The target, a bacterial bifunctional deaminase-reductase C-terminal domain-containing protein from Actinomycetes (possibly one domain of it): MIRPVQQLPSDSTPADLSAYYRDPPDGVRVNMVSTLDGAASFGGVVGPLSDPTDQNLLLTLRGYADVVLVGAGTARAERYGPVKLSTAQVAERRARWGAESAPAIAVVTHTGRLPASLFADAGAPPIVVTTDAVLGAAPQLAARADVVLAGDASVDLPAALTALRARGLRRILCEGGPTLLDELVAHDLVDEMCLTLSPTLAATPATSRPGAPALAAPVRMALGHAMTVDDYVYLRYTRERGPRP

The starting design, a 63-residue minibinder: DDFFFNFDDDDAFKDLKADPARYERFMRGFLSEFGITGLSDDEVRAQLKALMKEMGLPTDNVQ

Predicted starting complex, target first:
């Protein structure tokens, strides 16, 4: 059967988007933007690729997450800070899940180099996913952040996700960057892919990098929905598998 | 504004270097955060030194 493409008005709001995204997986949901020729950024940042609907989608997806997972490079480039939610999002989270707060930002780092913006609210400290080696060389991280150790000298992403889930953080929104996405894909850790196709060409290399871990075969995803707003395309693909513990 | 890995801490680097495989993983992880991947074993140390120099960080301990 052919599923229709949904065309939404250009003035669509976060509330208009929520109907299409309200049921996150018990696992990892990725949200990424791409140009038509496969670039994830222009000039090192996402802004030139994005529009107000894509920005509203990001806010919507954060409202359905237990934790926002991001690579430290992206966190620095985009100057990540504590998540802010609308009063409607707070109410929905309380009603659905008994959640009392916005999701924390969890940053994956091999260097311990983090933007000051992450620490702007002492009541909402970041989770820092890192290694024994990094914490040993930067012990002050433990005084200001909730440190999750996953790996000795390089980050072990399966172990990191297991640790997050053990804390009750099961609905994980990954906002990239491309290196973190490559690693999640290589470990078959992506349960849902929310991809925005920007109507742009960047002539920038694709997100895959030489030396990234490779899959033995491509992993197939099922289309959940396809929507358009203006010339942008919003795709949600899901991975069918059994529930996680 | 950023937190810093303490690159002047000789003891931290001594511990890392004591296990060559561990040090290799550390260097590759560090480089990967800046999008530098796919290096041969011979390239890793030189690339880390170059990156740290570009960032204005001390490189004596990378040896």
């Amino acid at each position: 059967m052919i599923r229709p493409v949904q065309q939404l008005p250009s003035d669509s709001t976060p509330a208009d988007l929520s109907a299409y995204y309200r049921d996150p997986p018990d696992g990892v949901r990725v949200n990424m933007v791409s140009t038509l020729d496969g670039a994830a950024s222009f000039g090192g940042v996402v802004g030139p690729l994005s529009d107000p609907t894509d920005q509203n989608l990001l806010l919507t997806l954060r409202g359905y997450a237990d934790v926002v997972l991001v690579g430290a490079g992206t966190a620095r480039a985009e100057r990540y800070g504590p998540v802010k939610l609308s009063t409607a999002q707070v109410a929905e989270r309380r009603a659905r899940w008994g959640a009392e707060s916005a999701p924390a930002i969890a940053v994956v780092t091999h260097t311990g180099r983090l933007p000051a913006s992450l620490f702007a609210d002492a009541g909402a400290p970041p989770i820092v996913v890192t290694t024994d080696a990094v914490l040993g060389a930067a012990p002050q991280l433990a005084a200001r952040a909730d440190v999750v150790l996953a790996g000795d000298a390089s980050v072990d992403l399966p172990a990191a996700l297991t640790a997050l889930r053990a804390r009750g953080l099961r609905r994980i929104l990954c906002e990239g960057g491309p290196t973190l996405l490559d690693e999640l894909v290589a470990h078959d850790l992506v349960d849902e892919m929310c991809l925005t196709l920007s109507p742009t060409l960047a002539a920038t290399p694709a997100t895959s990098r030489p030396g990234a871990p490779a899959l033995a075969a491509p992993v197939r995803m099922a289309l959940g929905h396809a929507m358009t707003v203006d010339d942008y395309v919003y795709l949600r693909y899901t991975r069918e598998r059994g529930p996680r513990p | 504004d950023d937190f810093f890995f303490n690159f002047d801490d000789d003891d931290a680097f001594k511990d890392l270097k004591a296990d060559p495989a561990r040090y290799e993983r550390f260097m590759r992880g560090f480089l990967s955060e800046f999008g530098i991947t796919g290096l041969s074993d011979d390239e890793v140390r030189a690339q880390l030194k170059a990156l740290m120099k570009e960032m204005g960080l001390p490189t004596d301990n990378v040896q």

The site centres on a target loop running from His110 to Pro115, together with Arg76, Asp152 and a largely nonpolar patch including Phe119, Ala137 and Leu141. At the start, binder Phe3 and Phe5 lie against that patch, while the binder's second helix meets target Arg76, Thr111 and Asp152. All structures and outcomes here are computed, not measured. Each variant is compared with its parent, the best design so far.

Is the Asp9→Phe + Met55→Leu variant a poorer binder than the starting design?

Prediction: No, it is a better binder, and becomes the parent. Position 9 has no lasting target contact before or after, and Leu55 only grazes target Arg113, which Met55 rests against. Meanwhile, binder Phe5 shifts from target Ala137 to Gln140 and Leu141. The gain may be indirect, and neither mutation can be credited alone.

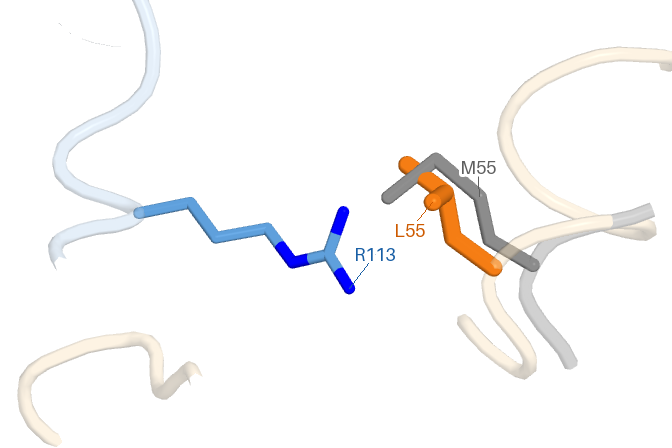
Met55→Leu beside target Arg113, with the old side chain gray, the new one orange and the target blue. Here and below, any dashes link polar atoms that lie close in one sampled model; the discussion ignores those that don't recur across predictions.

In which direction does Phe4→Asp + Arg22→Ser + Phe34→His push binding?

Prediction: Steeply downward, with no reliable placement of the binder. In the parent, Phe4 lies against target Thr111 and Arg113, Arg22 forms a salt bridge with target Asp152, and Phe34 leans on target Arg76. Losing two nonpolar rings and a charge pair plausibly explains the drop, though their shares are unknown.

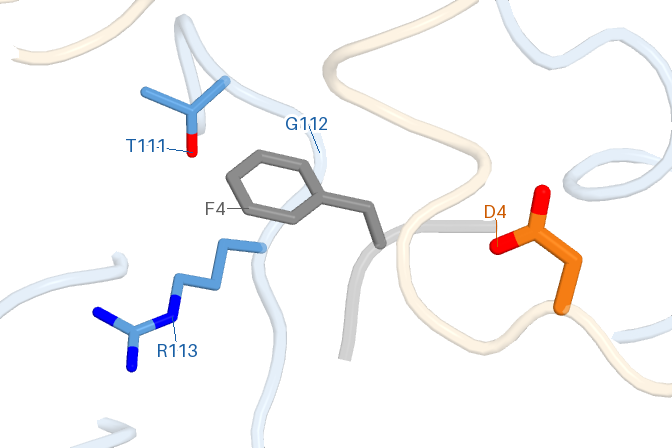
Phe4→Asp, overlaid on the parent's pose, near target Thr111, Gly112 and Arg113.

Would Phe30→Gln hurt how this binder sticks to the target?

Prediction: Yes, badly. Gln30 keeps the ring's contact with target Thr111 and even adds a hydrogen bond to the backbone of target His110, while binder Asp2 loses its salt bridge to target Arg113. A new hydrogen bond apparently cannot replace a large nonpolar ring here.

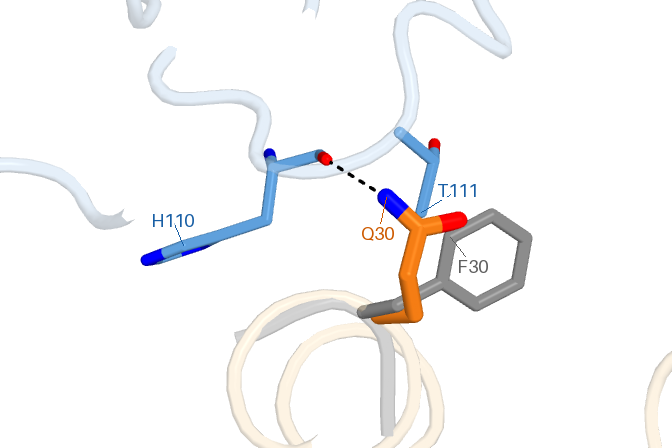
Phe30→Gln beside target His110 and Thr111.

Does Asp2→Glu + Phe34→Tyr + Leu55→Val favour binding or disfavour it?

Prediction: It favours binding, and all three mutations are carried forward. Asp2 forms a salt bridge only with target Arg113, whereas the longer Glu2 pairs with Arg76 too. Tyr34 keeps the ring against Arg76 and hydrogen-bonds to both arginines, and Val55 settles against Arg113, which Leu55 only brushes. Fuller engagement of these arginines is the likely shared benefit.

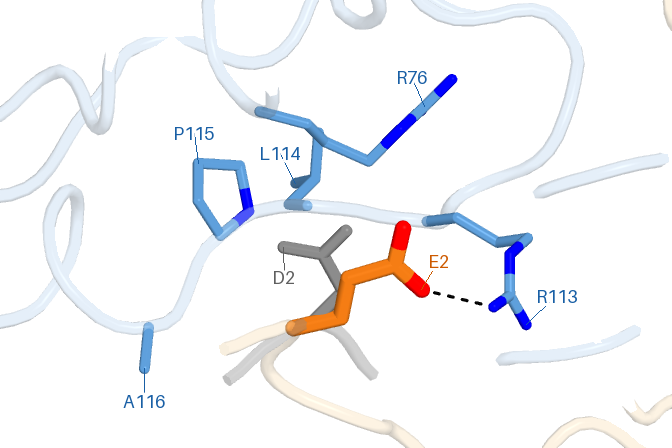
Asp2→Glu near target Arg76, Arg113 and Leu114.

Is the Phe26→Gln variant a poorer binder than the parent?

Prediction: Yes, a far poorer one, without a dependable bound structure. Phe26 only skims target His110, Ala133 and Ala153, so direct contacts hardly explain the loss. The ring may instead support the binder's fold or shield the interface from water.

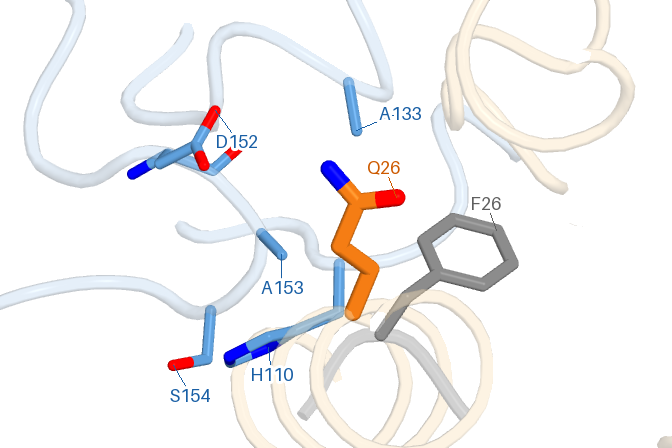
Phe26→Gln, overlaid on the parent's pose, near target His110, Ala133 and Ala153.

In which direction does Phe13→Trp push binding?

Prediction: Nowhere much, so the parent stays. Neither ring, in the binder's first helix, makes a sustained target contact. Binder Phe7 and Leu57 lose their contacts with target Thr111 and Arg113, respectively, at little apparent cost.

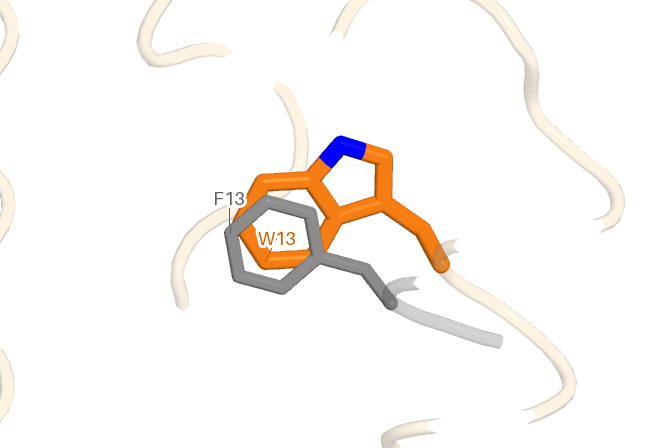
Phe13→Trp, with no target residue close enough to draw.

Would Arg22→Lys hurt the binder's hold on the target?

Prediction: No, it likely has no real effect, and Arg22 is retained. Lys22 gives up the salt bridge to target Asp152 but still rests against that residue and also reaches Ala153. This particular bridge seems dispensable when a long, positive side chain remains.

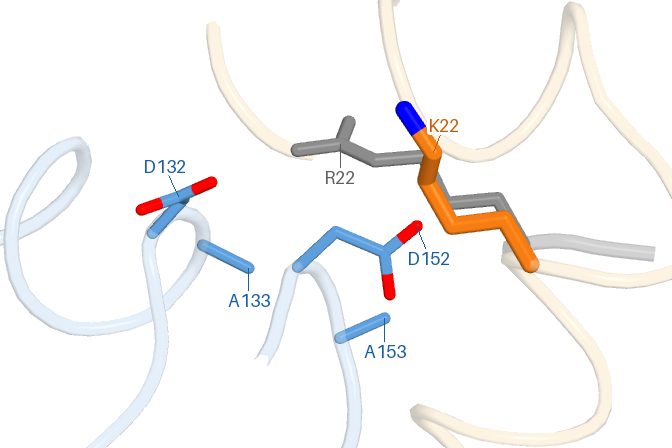
Arg22→Lys near target Ala133, Asp152 and Ala153.

Does Glu33→Gln + Tyr34→His favour binding or disfavour it?

Prediction: It strongly disfavours binding, leaving the binder's position uncertain. In the parent, Glu33 forms a salt bridge with target Arg76 and hydrogen-bonds to target Thr109, Thr111 and the backbone of His110 and Thr111. Glutamine removes the charge and replaces an acceptor oxygen with a donor group, probably upsetting this network. The shorter His34 may also miss tyrosine's hydrogen bonds to both target arginines.

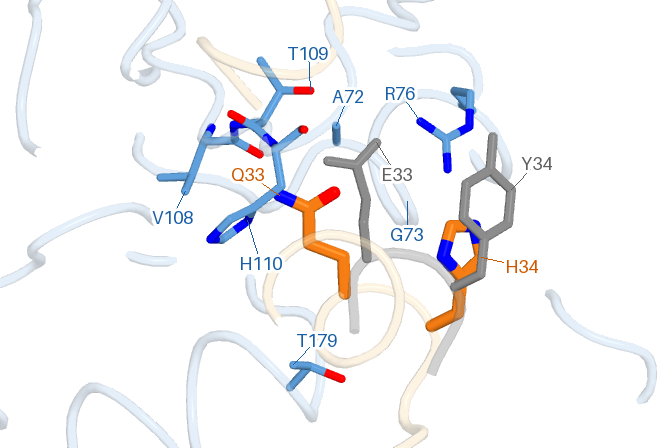
Glu33→Gln + Tyr34→His, overlaid on the parent's pose, near target Arg76, Thr109 and His110.

Is the Glu2→Asp + Asn6→Asp + Glu33→Gln variant a poorer binder than the parent?

Prediction: Yes, much poorer, and no convincing complex emerges. Position 2 reverts to a residue that earlier parents tolerate, and Asn6 has a backbone hydrogen bond with target Gln140 that aspartate might preserve. Suspicion therefore falls on losing the Glu33 network, although that mutation is not isolated.

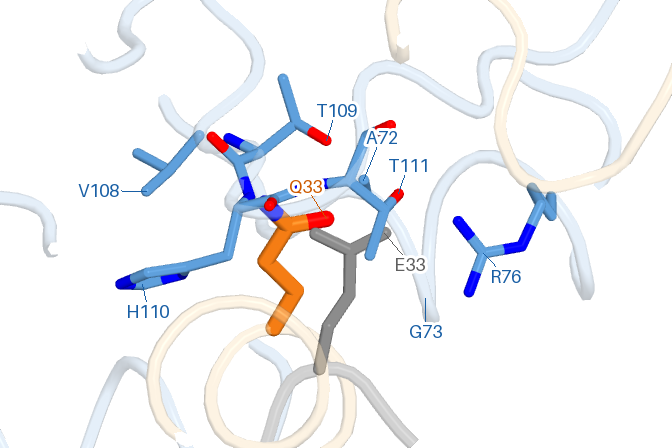
Glu33→Gln, overlaid on the parent's pose, near target Arg76, Thr109 and Thr111.

In which direction does Phe5→Leu + Gly29→Tyr + Glu33→Gln push binding?

Prediction: Sharply downward, with no trustworthy pose. Leucine may cover less of the patch that Phe5 occupies on target Phe119, Gln140, Leu141 and Arg144, and tyrosine may crowd target His110, which Gly29 just reaches. Glu33→Gln is now common to three large losses, though always with other mutations.

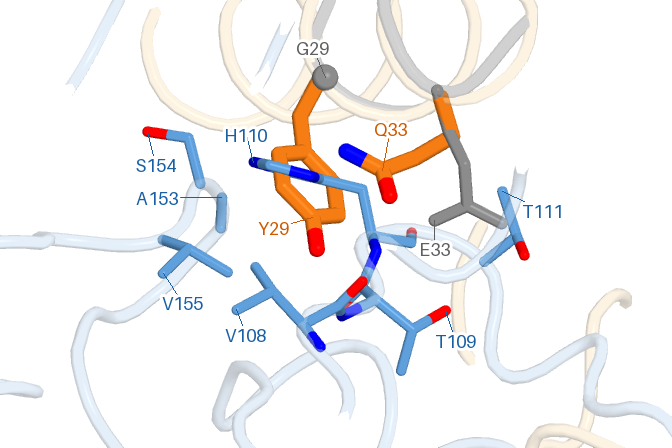
Gly29→Tyr + Glu33→Gln, overlaid on the parent's pose, near target Thr109, His110 and Thr111.

Would Arg22→Ser + Tyr34→Trp + Gly38→Tyr hurt how the binder sticks?

Prediction: Yes, severely, and the binder cannot be placed with confidence. Serine cannot reproduce the salt bridge to target Asp152, and bulky tryptophan lacks the hydroxyl that tyrosine offers target Arg76 and Arg113. Gly38 shares a backbone hydrogen bond with target Pro210, in a binder loop that may need glycine's flexibility. Any of the three could be responsible.

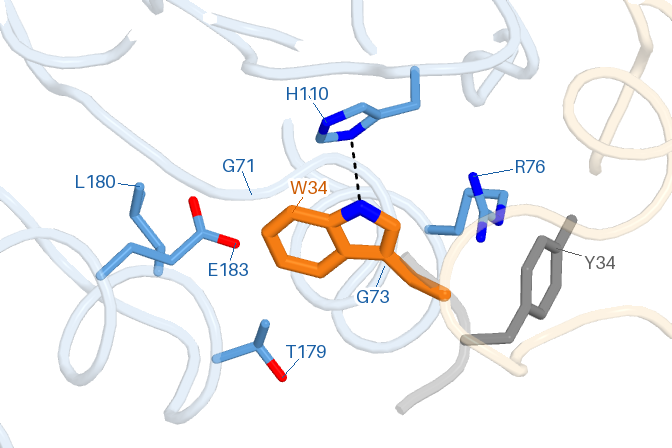
Tyr34→Trp, overlaid on the parent's pose, near target Arg76, His110 and Thr179.

Does Asp8→Glu + Ala12→Leu + Leu16→Glu favour binding or disfavour it?

Prediction: It disfavours binding. Glu8 keeps the backbone hydrogen bond with target Ala137, but Leu12 loses alanine's contact with that residue, and Glu16 loses leucine's light touch on target Ala133. The bond from binder Asn6 to target Gln140 also disappears. Extra bulk at 12 or charge at 16 may suit these small nonpolar neighbours poorly.

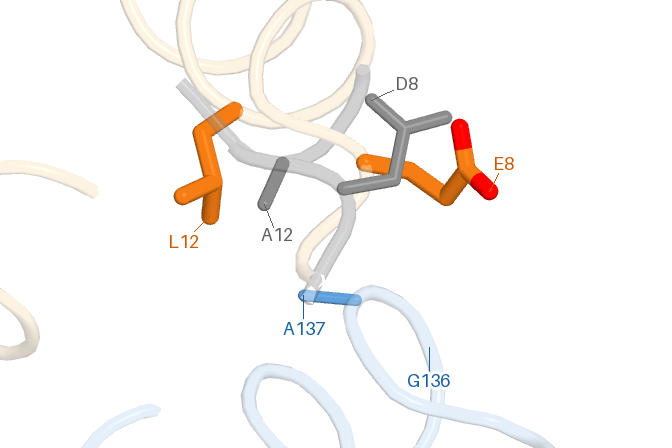
Asp8→Glu + Ala12→Leu beside target Gly136 and Ala137.

Is the Asp15→Trp variant a poorer binder than the parent?

Prediction: No, it is a better binder, and becomes the parent. Asp15 has no stable target contact, whereas Trp15 reaches from the first helix to target Ala133 and Asp152. Binder Phe9 and Leu16 also close onto target Ala137 and Ala133, respectively. The added packing seems to outweigh the losses, which include the salt bridge between binder Arg22 and target Asp152.

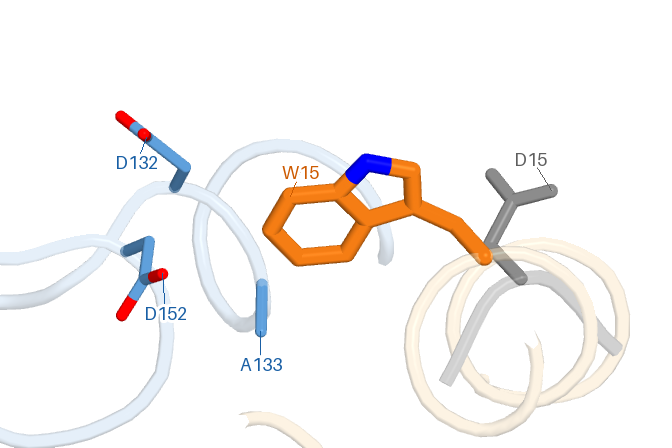
Asp15→Trp beside target Asp132, Ala133 and Asp152.

In which direction does Ser32→Lys + Val55→Leu push binding?

Prediction: It stays about put, and neither mutation is kept. Lys32 lies against target Thr179, which serine scarcely reaches, and adds a salt bridge to target Glu183. Leu55 still touches target Arg113 but loses the backbone hydrogen bond to it, and binder Phe9 leaves target Ala137. Gains and losses may cancel.

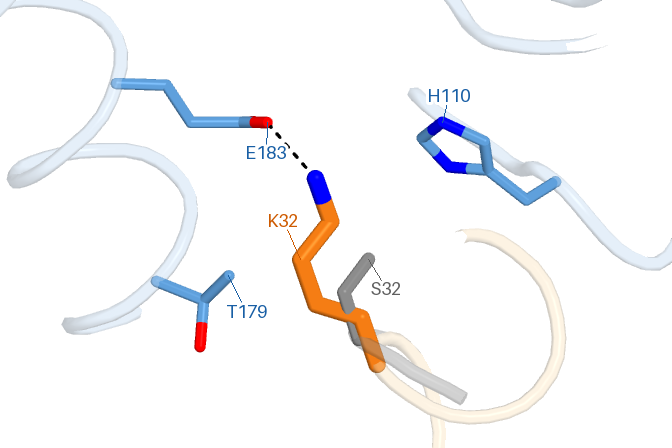
Ser32→Lys near target His110, Thr179 and Glu183.

Would Phe3→Glu hurt the binder's grip?

Prediction: No, it likely makes little difference, and Phe3 stays. The ring rests on target Arg76, Arg113 and Leu114, whereas Glu3 makes a backbone hydrogen bond with Leu114 and a salt bridge with target Arg144. With arginines nearby, this loop position seems able to trade packing for charge pairing.

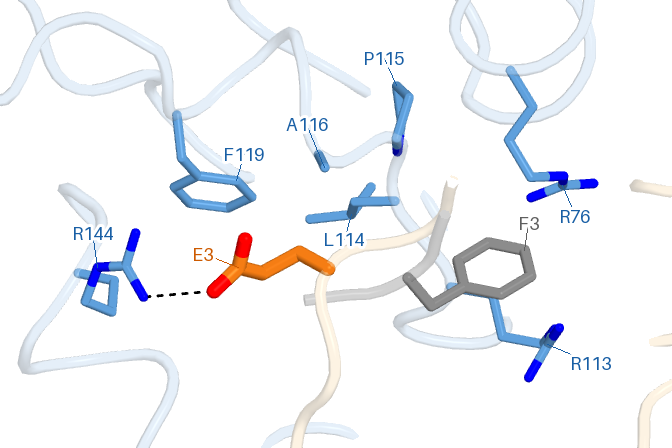
Phe3→Glu near target Arg76, Arg113, Leu114 and Arg144.

The best design overall carries Asp2→Glu + Asp9→Phe + Asp15→Trp + Phe34→Tyr + Met55→Val and is predicted to bind far better than the start, with a confidently modelled interface.

Its sequence: DEFFFNFDFDDAFKWLKADPARYERFMRGFLSEYGITGLSDDEVRAQLKALMKEVGLPTDNVQ

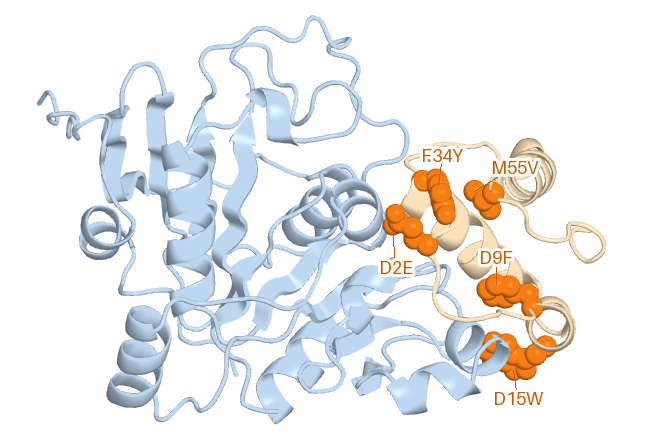
The final complex, with the target pale blue, the binder pale orange and side chains that differ from the start as orange spheres.

The predictions favour a binder anchored by its second helix. Phe26 and Phe30 supply nonpolar rings against target Ala133 and Thr111, and each is shown to matter by a single mutation. Glu33 supplies a carboxylate for target Arg76 and the Thr109 to Thr111 stretch, and Tyr34 a ring and hydroxyl for target Arg76 and Arg113, though the evidence for both comes from combined mutations.

Around this core, the predictions favour a large aromatic at binder position 15, against target Ala133 and Asp152. The best design also keeps Phe4 and Phe5 on the target's Phe119 patch, Gly38 beside target Pro210 and Val55 against target Arg113, although their separate contributions are untested. Binder positions 3, 13 and 22 tolerate glutamate, tryptophan and lysine, respectively. The changes to avoid are polar replacements like glutamine at 26 or 30, probably loss of the charge at 33, and possibly histidine or tryptophan at 34, bulk at 12 or charge at 16. An extra salt bridge or hydrogen bond does not by itself ensure better predicted binding.